# Minibinder mutants against the bacterial putative serine/threonine-protein kinase YbdM

YbdM target sequence: MAGEGRYGICLNAHSDCGSRVVIKRFKSAFIKRDNERTSVEADLLSKIDHYSIPKLLGVINENGFYGLILEEKQGDTVESKLFKHRYQFSNKEIFEIVSQLVNIIWYLHGKGIIHGDIRPPNVIINNGVIYLIDFGLSRWVDYNRYTFDIDFSYLGDFILHLLYSSFEPKKYKKLAWYNELDILPEQKLLLKRLLRLEEPYENIREVSADFYRVFGS

Starting binder sequence: MSDEELKEILKEALKKFKKIHKEIGEGNPILDSLFNLVKEVFGGLSSENLKRIGEHMSEVDFEEEGFDPEAQVHFSILMSIVEHEAEKKE

Predicted starting complex, target first:
Amino acid sequence: MAGEGRYGICLNAHSDCGSRVVIKRFKSAFIKRDNERTSVEADLLSKIDHYSIPKLLGVINENGFYGLILEEKQGDTVESKLFKHRYQFSNKEIFEIVSQLVNIIWYLHGKGIIHGDIRPPNVIINNGVIYLIDFGLSRWVDYNRYTFDIDFSYLGDFILHLLYSSFEPKKYKKLAWYNELDILPEQKLLLKRLLRLEEPYENIREVSADFYRVFGS
Amino acid sequence: MSDEELKEILKEALKKFKKIHKEIGEGNPILDSLFNLVKEVFGGLSSENLKRIGEHMSEVDFEEEGFDPEAQVHFSILMSIVEHEAEKKE
Repeated sequence: MAGEGRYGICLNAHSDCGSRVVIKRFKSAFIKRDNERTSVEADLLSKIDHYSIPKLLGVINENGFYGLILEEKQGDTVESKLFKHRYQFSNKEIFEIVSQLVNIIWYLHGKGIIHGDIRPPNVIINNGVIYLIDFGLSRWVDYNRYTFDIDFSYLGDFILHLLYSSFEPKKYKKLAWYNELDILPEQKLLLKRLLRLEEPYENIREVSADFYRVFGS
Repeated sequence: MSDEELKEILKEALKKFKKIHKEIGEGNPILDSLFNLVKEVFGGLSSENLKRIGEHMSEVDFEEEGFDPEAQVHFSILMSIVEHEAEKKE
């Protein structure tokens, strides 16, 4: 079994490619309630061609079993590194990881795709290279219900998780992140804008420009 | 943000905390008290009610209650939203 709590198992794909694959299996209850969502995921993935995103290799739809056959990407999830291995990310590592994630979001938003679930379980890291997985909540932008700032909010949340990896908790009182993390005022402002606590970003280009300026120094 | 957006954020946060509560062990009285407070004031998300929620959240002792590090991050993020909206509505 390739991993616990995941939808799939790890299988070799074909003799002709020899590649390992992940099968993302959907439970019958999810198929009936979320049929449009599972159809959208396959459609979105079929239009993506990016090294940092596992390719959709096929679809299985047999006798109450529905699954996506996906390219396997090697590495640990950021969730596993943070909470299973208690890994502490340095400022350099945070910059390098988030830079790659910003570039992936730039690619997706350029195609009108909102990932919708950018979280530690959905980012794989292997020797500093990241992959973004699980497009199960992804949608085409509609400039109404599904807007690009959804991914900015998730990006802000993701960066905060990395920053907290080296945080030593205080014993008296839990505080909002901007009152307990020891980061620069301009870093706080960037995160507040991502999370819509200050004037939100309009697009990923603005996010990228600020991120490189504020975290790249 | 609109009151509808804020209610949805609070609902989702409560779902996450309720799941964490079950994983740690049922019957955490401080988390149950927070759930009851949010439910009580849910129809009235005034600045005063949001301040009450934020104050209650700040009293949770994560080490004593056995909350894992992921729960701590979620709490700190949610506290920032509650504080921001309370100030905005003032």

All structures and outcomes here reflect a computational prediction of the interface, not a laboratory measurement.

## 1. S80V/E83K

S80V/E83K greatly reduced predicted binding relative to the starting design, which remained the incumbent. In binder helix 4, S80 had hydrogen-bonded to target W177 and rested against both W177 and Y178, while binder E83 had hydrogen-bonded to that same tyrosine. The mutant could not be placed reliably. Losing the serine hydroxyl or reversing the charge may have disrupted this patch, but the two effects were not separated.

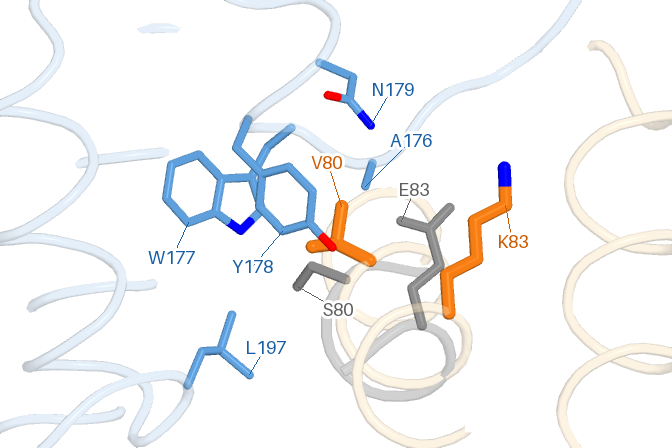
S80V/E83K overlaid on the incumbent's pose, with old side chains in gray, new ones in orange, and target A176, W177, Y178, N179 and L197 in blue. Throughout, dashed lines are the polar contacts of just the one model drawn; a bond that most other predictions lack is treated as absent in the text.

## 2. V73F

With V73F, computed binding went down sharply, and the mutation was dropped. Binder V73, in helix 4, had nestled against target H161 and Y164. The mutant had no dependable binding pose, which suggested that a phenyl ring was too large for the space valine filled.

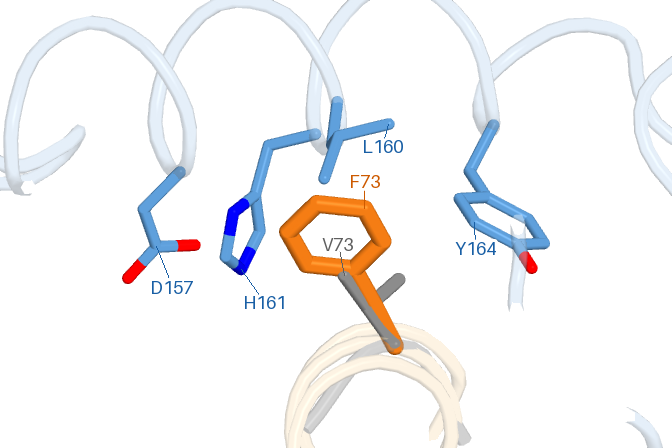
V73F overlaid on the incumbent's pose, with target D157, L160, H161 and Y164.

## 3. E5A/E63D

The E5A/E63D mutant showed reduced predicted binding and was not kept. In binder helix 1, alanine gave up the salt bridge from E5 to target R196 and made no lasting contact of its own. At binder loop position 63, the shorter acid exchanged a faint contact with target K171 for one with P169. The lost salt bridge seemed the likelier cause, though neither mutation was tested alone.

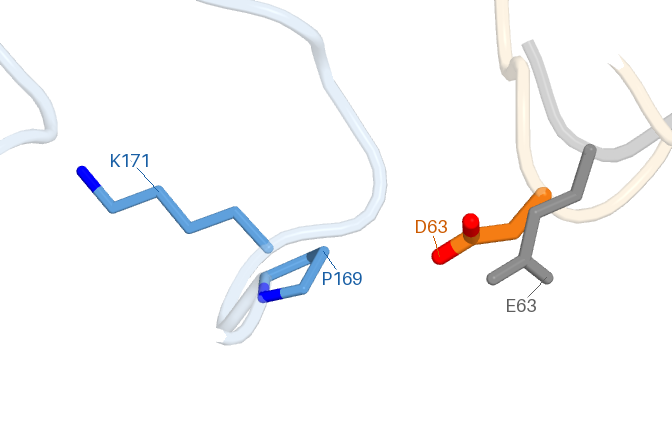
E63D with target P169 and K171.

## 4. E5Y

Computed binding went down with E5Y, so the incumbent stayed. Tyrosine lacks the charge that had paired binder E5 with target R196, and the mutant's placement was uncertain. Together with the previous mutant, this suggested that an acid at position 5 helped the starting pose.

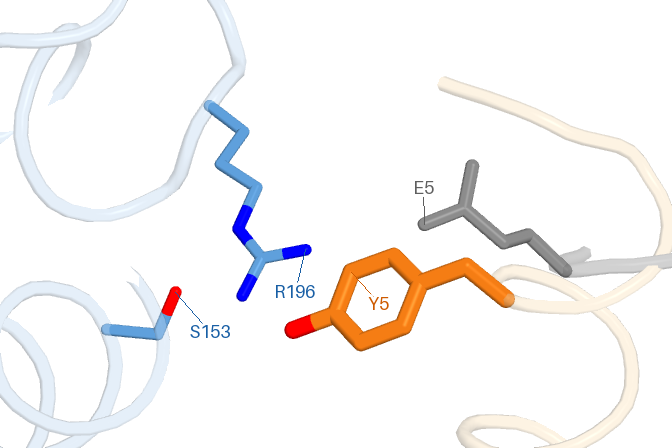
E5Y with target S153 and R196.

## 5. H74Y/S80I

H74Y/S80I caused a large reduction in predicted binding and was discarded. In binder helix 4, H74 had only grazed target H161, whereas binder S80 had hydrogen-bonded to target W177 and lain against W177 and Y178. No reliable pose emerged. As in mutant 1, a branched, nonpolar side chain may have fitted poorly at position 80, but the new tyrosine could also have contributed.

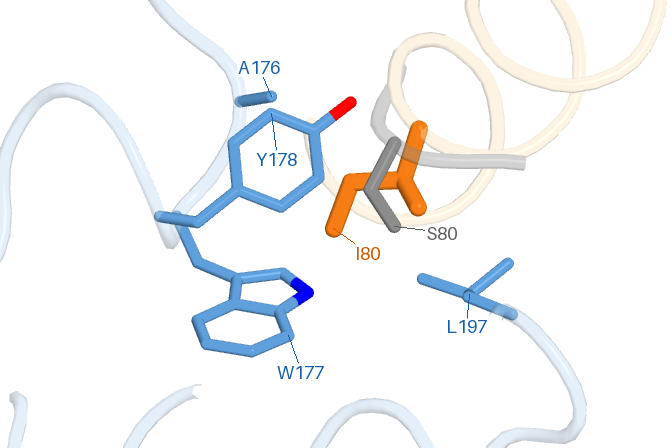
S80I overlaid on the incumbent's pose, with target A176, W177, Y178 and L197.

## 6. H21Q/F75Y

H21Q/F75Y improved predicted binding and became the incumbent. Position 21, in binder helix 1, had no persistent target contact before or after. In binder helix 4, F75 had just brushed target K174, and the tyrosine now packed against it. An aromatic ring can lie along the hydrocarbon part of a lysine, so this closer fit plausibly helped, although an indirect effect of H21Q could not be excluded.

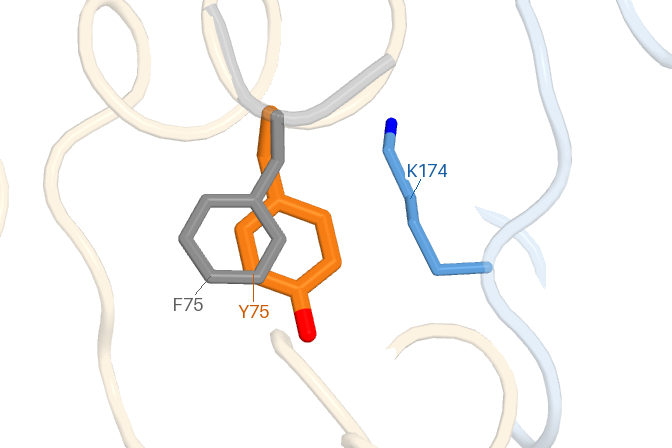
F75Y with target K174.

## 7. I81P

With I81P, computed binding went up sharply, and the mutation was carried forward. Isoleucine and proline alike made only marginal contact with target L197 from binder helix 4, but the whole binder shifted. Binder L31 now packed against target S153, while binder D32 formed a salt bridge with target R196 and binder F35 leaned on that arginine.

The shift also separated binder E70 from the like-charged target E79. It cost the packing of binder P69 against target F83 and the hydrogen bond from binder S76 to target K174. Proline tends to distort helices, and the gain probably came from the new pose, which engaged helix 2, more than from any contact of its ring.

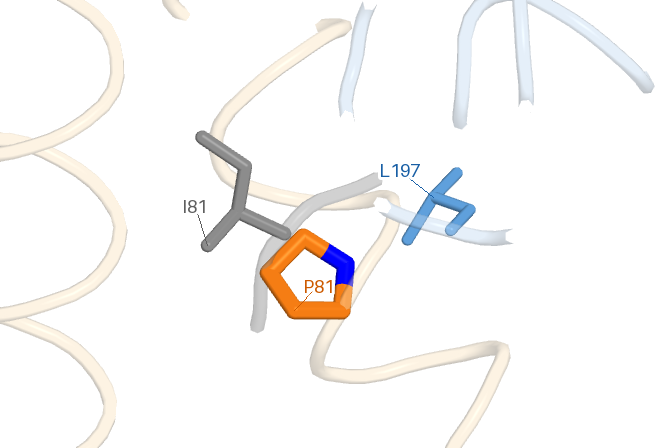
I81P with target L197.

## 8. S76N/E83D

S76N/E83D strongly reduced predicted binding, leaving the incumbent in place. In helix 4, binder S76 had sat against target Y164 and W177, with a hydrogen bond to the former and a backbone-to-backbone bond with the latter. Binder E83 had packed against target A176 and hydrogen-bonded to its backbone and to target N179. The mutant could not be positioned with confidence. Asparagine may have crowded a tight site, or aspartate may have lacked the reach of glutamate.

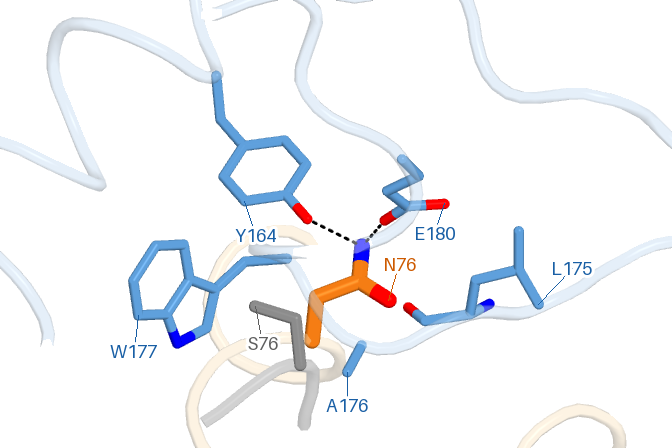
S76N with target Y164, L175, A176, W177 and E180.

## 9. S58T/S80E

For S58T/S80E, computed binding went down steeply, and neither mutation was kept. Binder S58, in helix 3, had shared a backbone hydrogen bond with target K174. Binder S80 had met target Y178 through packing and a backbone hydrogen bond. The mutant's pose was unresolved. Another larger residue at position 80 pointed to limited room there, though the added methyl group of threonine might also have mattered.

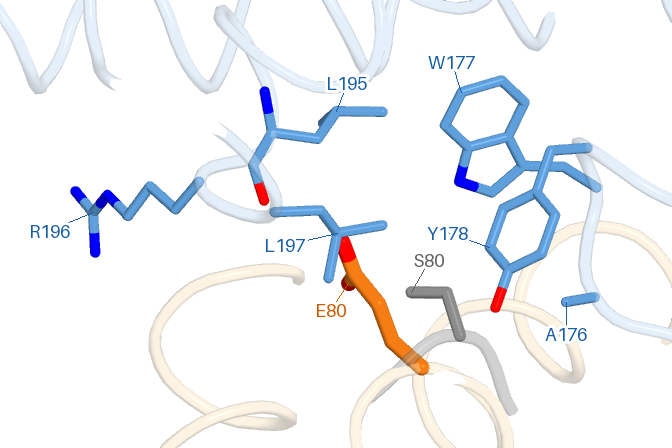
S80E overlaid on the incumbent's pose, with target A176, W177, Y178, L195, R196 and L197.

## 10. H56F

H56F greatly reduced predicted binding and was set aside. Neither residue at this position in binder helix 3 touched the target consistently. Elsewhere, binder S76 gained a hydrogen bond to target E180, but binder Q72 lost its packing against target Y164, and binder E83 lost its packing and hydrogen bond with target A176. The effect was presumably indirect, and the contacts did not clearly explain its size.

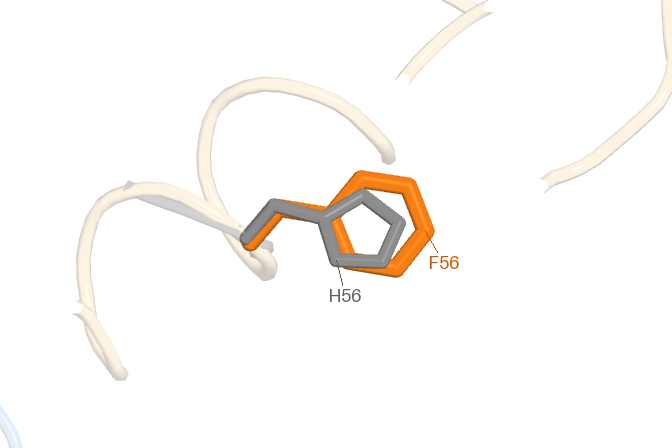
H56F, with no target residue near enough to be drawn.

## 11. E59D/P81I

Predicted binding improved with E59D/P81I, making it the new incumbent. In binder helix 3, E59 had only skimmed target Y172, whereas the aspartate formed a salt bridge with target K173. The restored binder I81 still scarcely reached target L197.

Hydrogen bonds appeared from binder S58 to the target K174 backbone, from binder S80 to target W177, and from binder E83 to target Y178. In exchange, S80 lost its backbone bond to target Y178, and E83 let go of target A176. The salt bridge was a plausible source of the gain, but E59D was not isolated. Helix 2 stayed engaged, so its contacts did not require proline in this background.

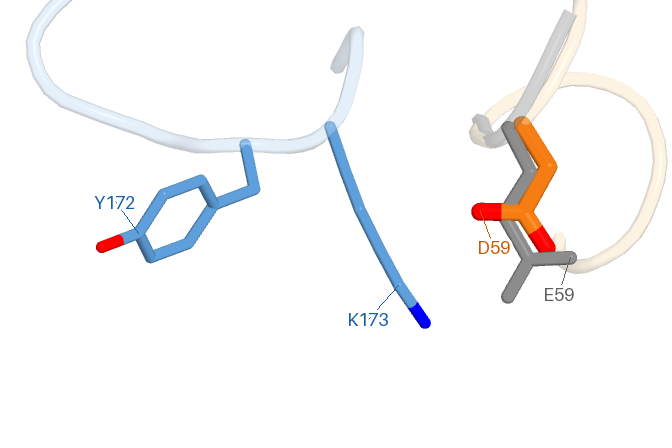
E59D with target Y172 and K173.

## 12. I81F

I81F left predicted binding essentially unchanged and was not adopted. The larger side chain packed against target L197. Binder E26 and S58 gained backbone hydrogen bonds with target R6 and K173, respectively. However, binder D59 traded its salt bridge with target K173 for packing against Y172, and binder L31 and F35 no longer lay against target R196. The gains and losses appeared to cancel.

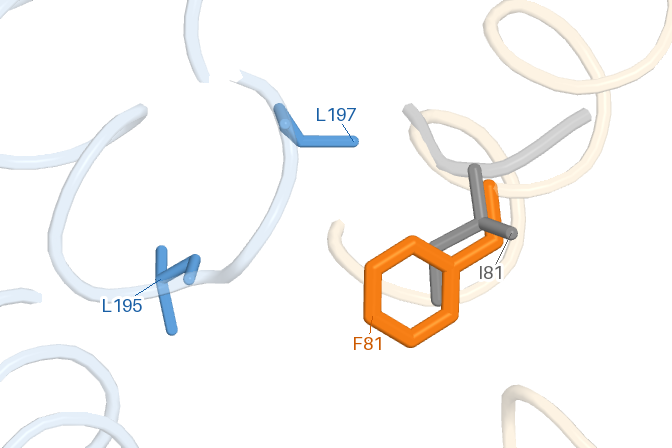
I81F with target L195 and L197.

## 13. D32E/M79F

Computed binding went far down with D32E/M79F, and the incumbent was retained. In binder helix 2, the longer acid lost the salt bridge to target R196 and found no stable partner. In helix 4, phenylalanine covered target K174, L175 and A176, as methionine had.

The binder moved, bringing its P69, S76 and S80 into new contacts with target F83, K174 and A176, respectively. Meanwhile its I24, E26 and P29 lost their packing against target R119, R6 and Y154. Either the broken salt bridge or the more rigid side chain at position 79 could have driven the move.

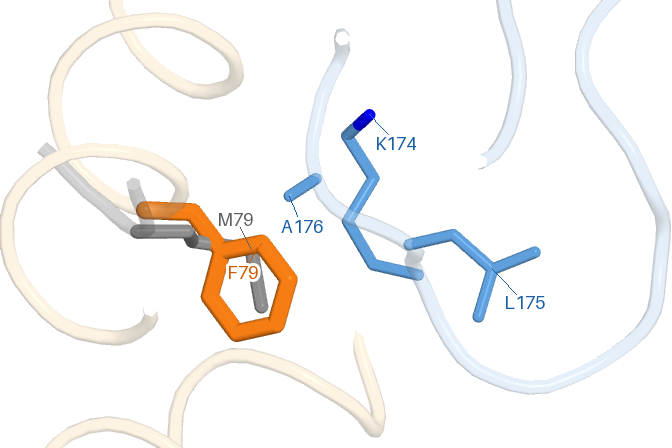
M79F with target K174, L175 and A176.

## 14. H84Q

H84Q reduced predicted binding by a wide margin and was dropped. Binder H84, in helix 4, had rested on target L197, and the mutant yielded no trustworthy pose. A flexible, polar glutamine probably could not replace the flat ring against the leucine.

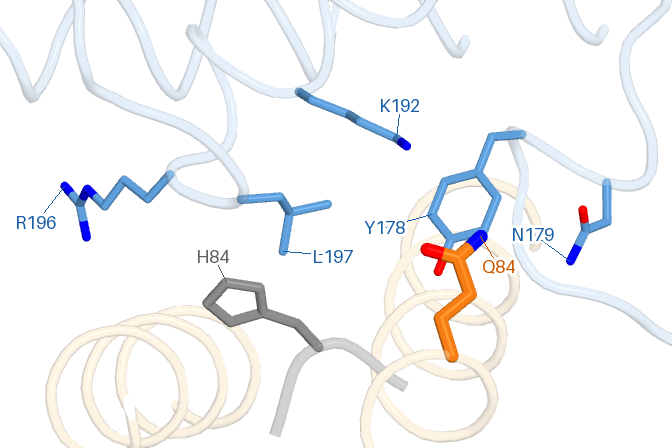
H84Q overlaid on the incumbent's pose, with target Y178, N179, K192, R196 and L197.

## 15. H74N

With H74N, predicted binding was about unchanged, so the incumbent stood. In helix 4, binder H74 had hydrogen-bonded to target D157 and packed against H161, while asparagine made only glancing contact with D157. Binder I77 gained packing against target D157 and L195, and binder I30 gained a backbone hydrogen bond to target Y154, which may have compensated.

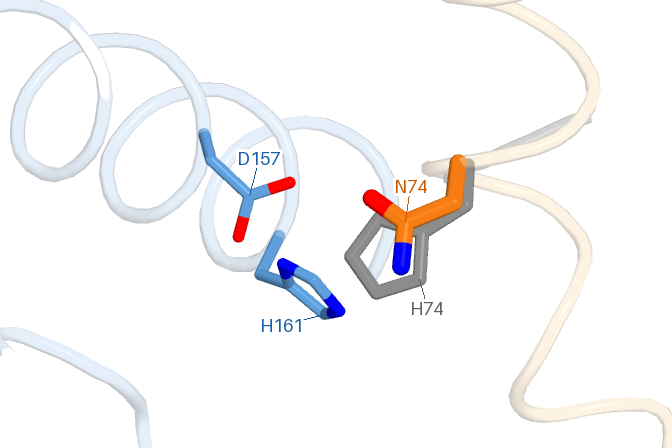
H74N with target D157 and H161.

## Final design and what YbdM wants from a binder

The best design was mutant 11, which differed from the start by H21Q/E59D/F75Y and had greatly improved predicted binding.

Final binder sequence: MSDEELKEILKEALKKFKKIQKEIGEGNPILDSLFNLVKEVFGGLSSENLKRIGEHMSDVDFEEEGFDPEAQVHYSILMSIVEHEAEKKE

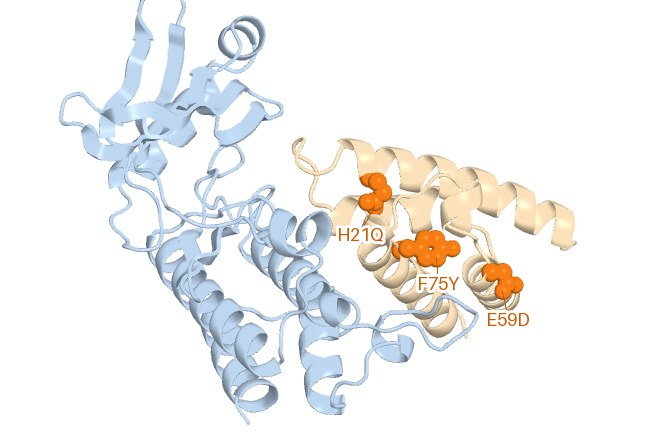
The final complex, with the target in pale blue, the binder in pale orange, and the side chains changed from the start as orange spheres.

The predictions favored an interface built on binder helix 4. It placed a compact, nonpolar V73 against target L160, H161 and Y164, and the small hydroxyl-bearing S76 and S80 among target Y164, W177 and Y178. It also offered a long acid, E83, to target Y178 and a ring, H84, to target L197. Binder Y75 and M79 lay against target K174.

Beyond that helix, the favored design paired short acids with basic residues: binder D59 with target K173, and binder D32 with target R196, supported by the nonpolar binder residues L31 and F35. The preferences at binder positions 32, 59, 75, 76, 79, 80 and 83 were less certain, since they came only from double mutants.

In the binder, H74N and I81F were tolerated. The predictions disfavored phenylalanine at 56 or 73, glutamine at 84 and, more tentatively, larger side chains at 76 and 80.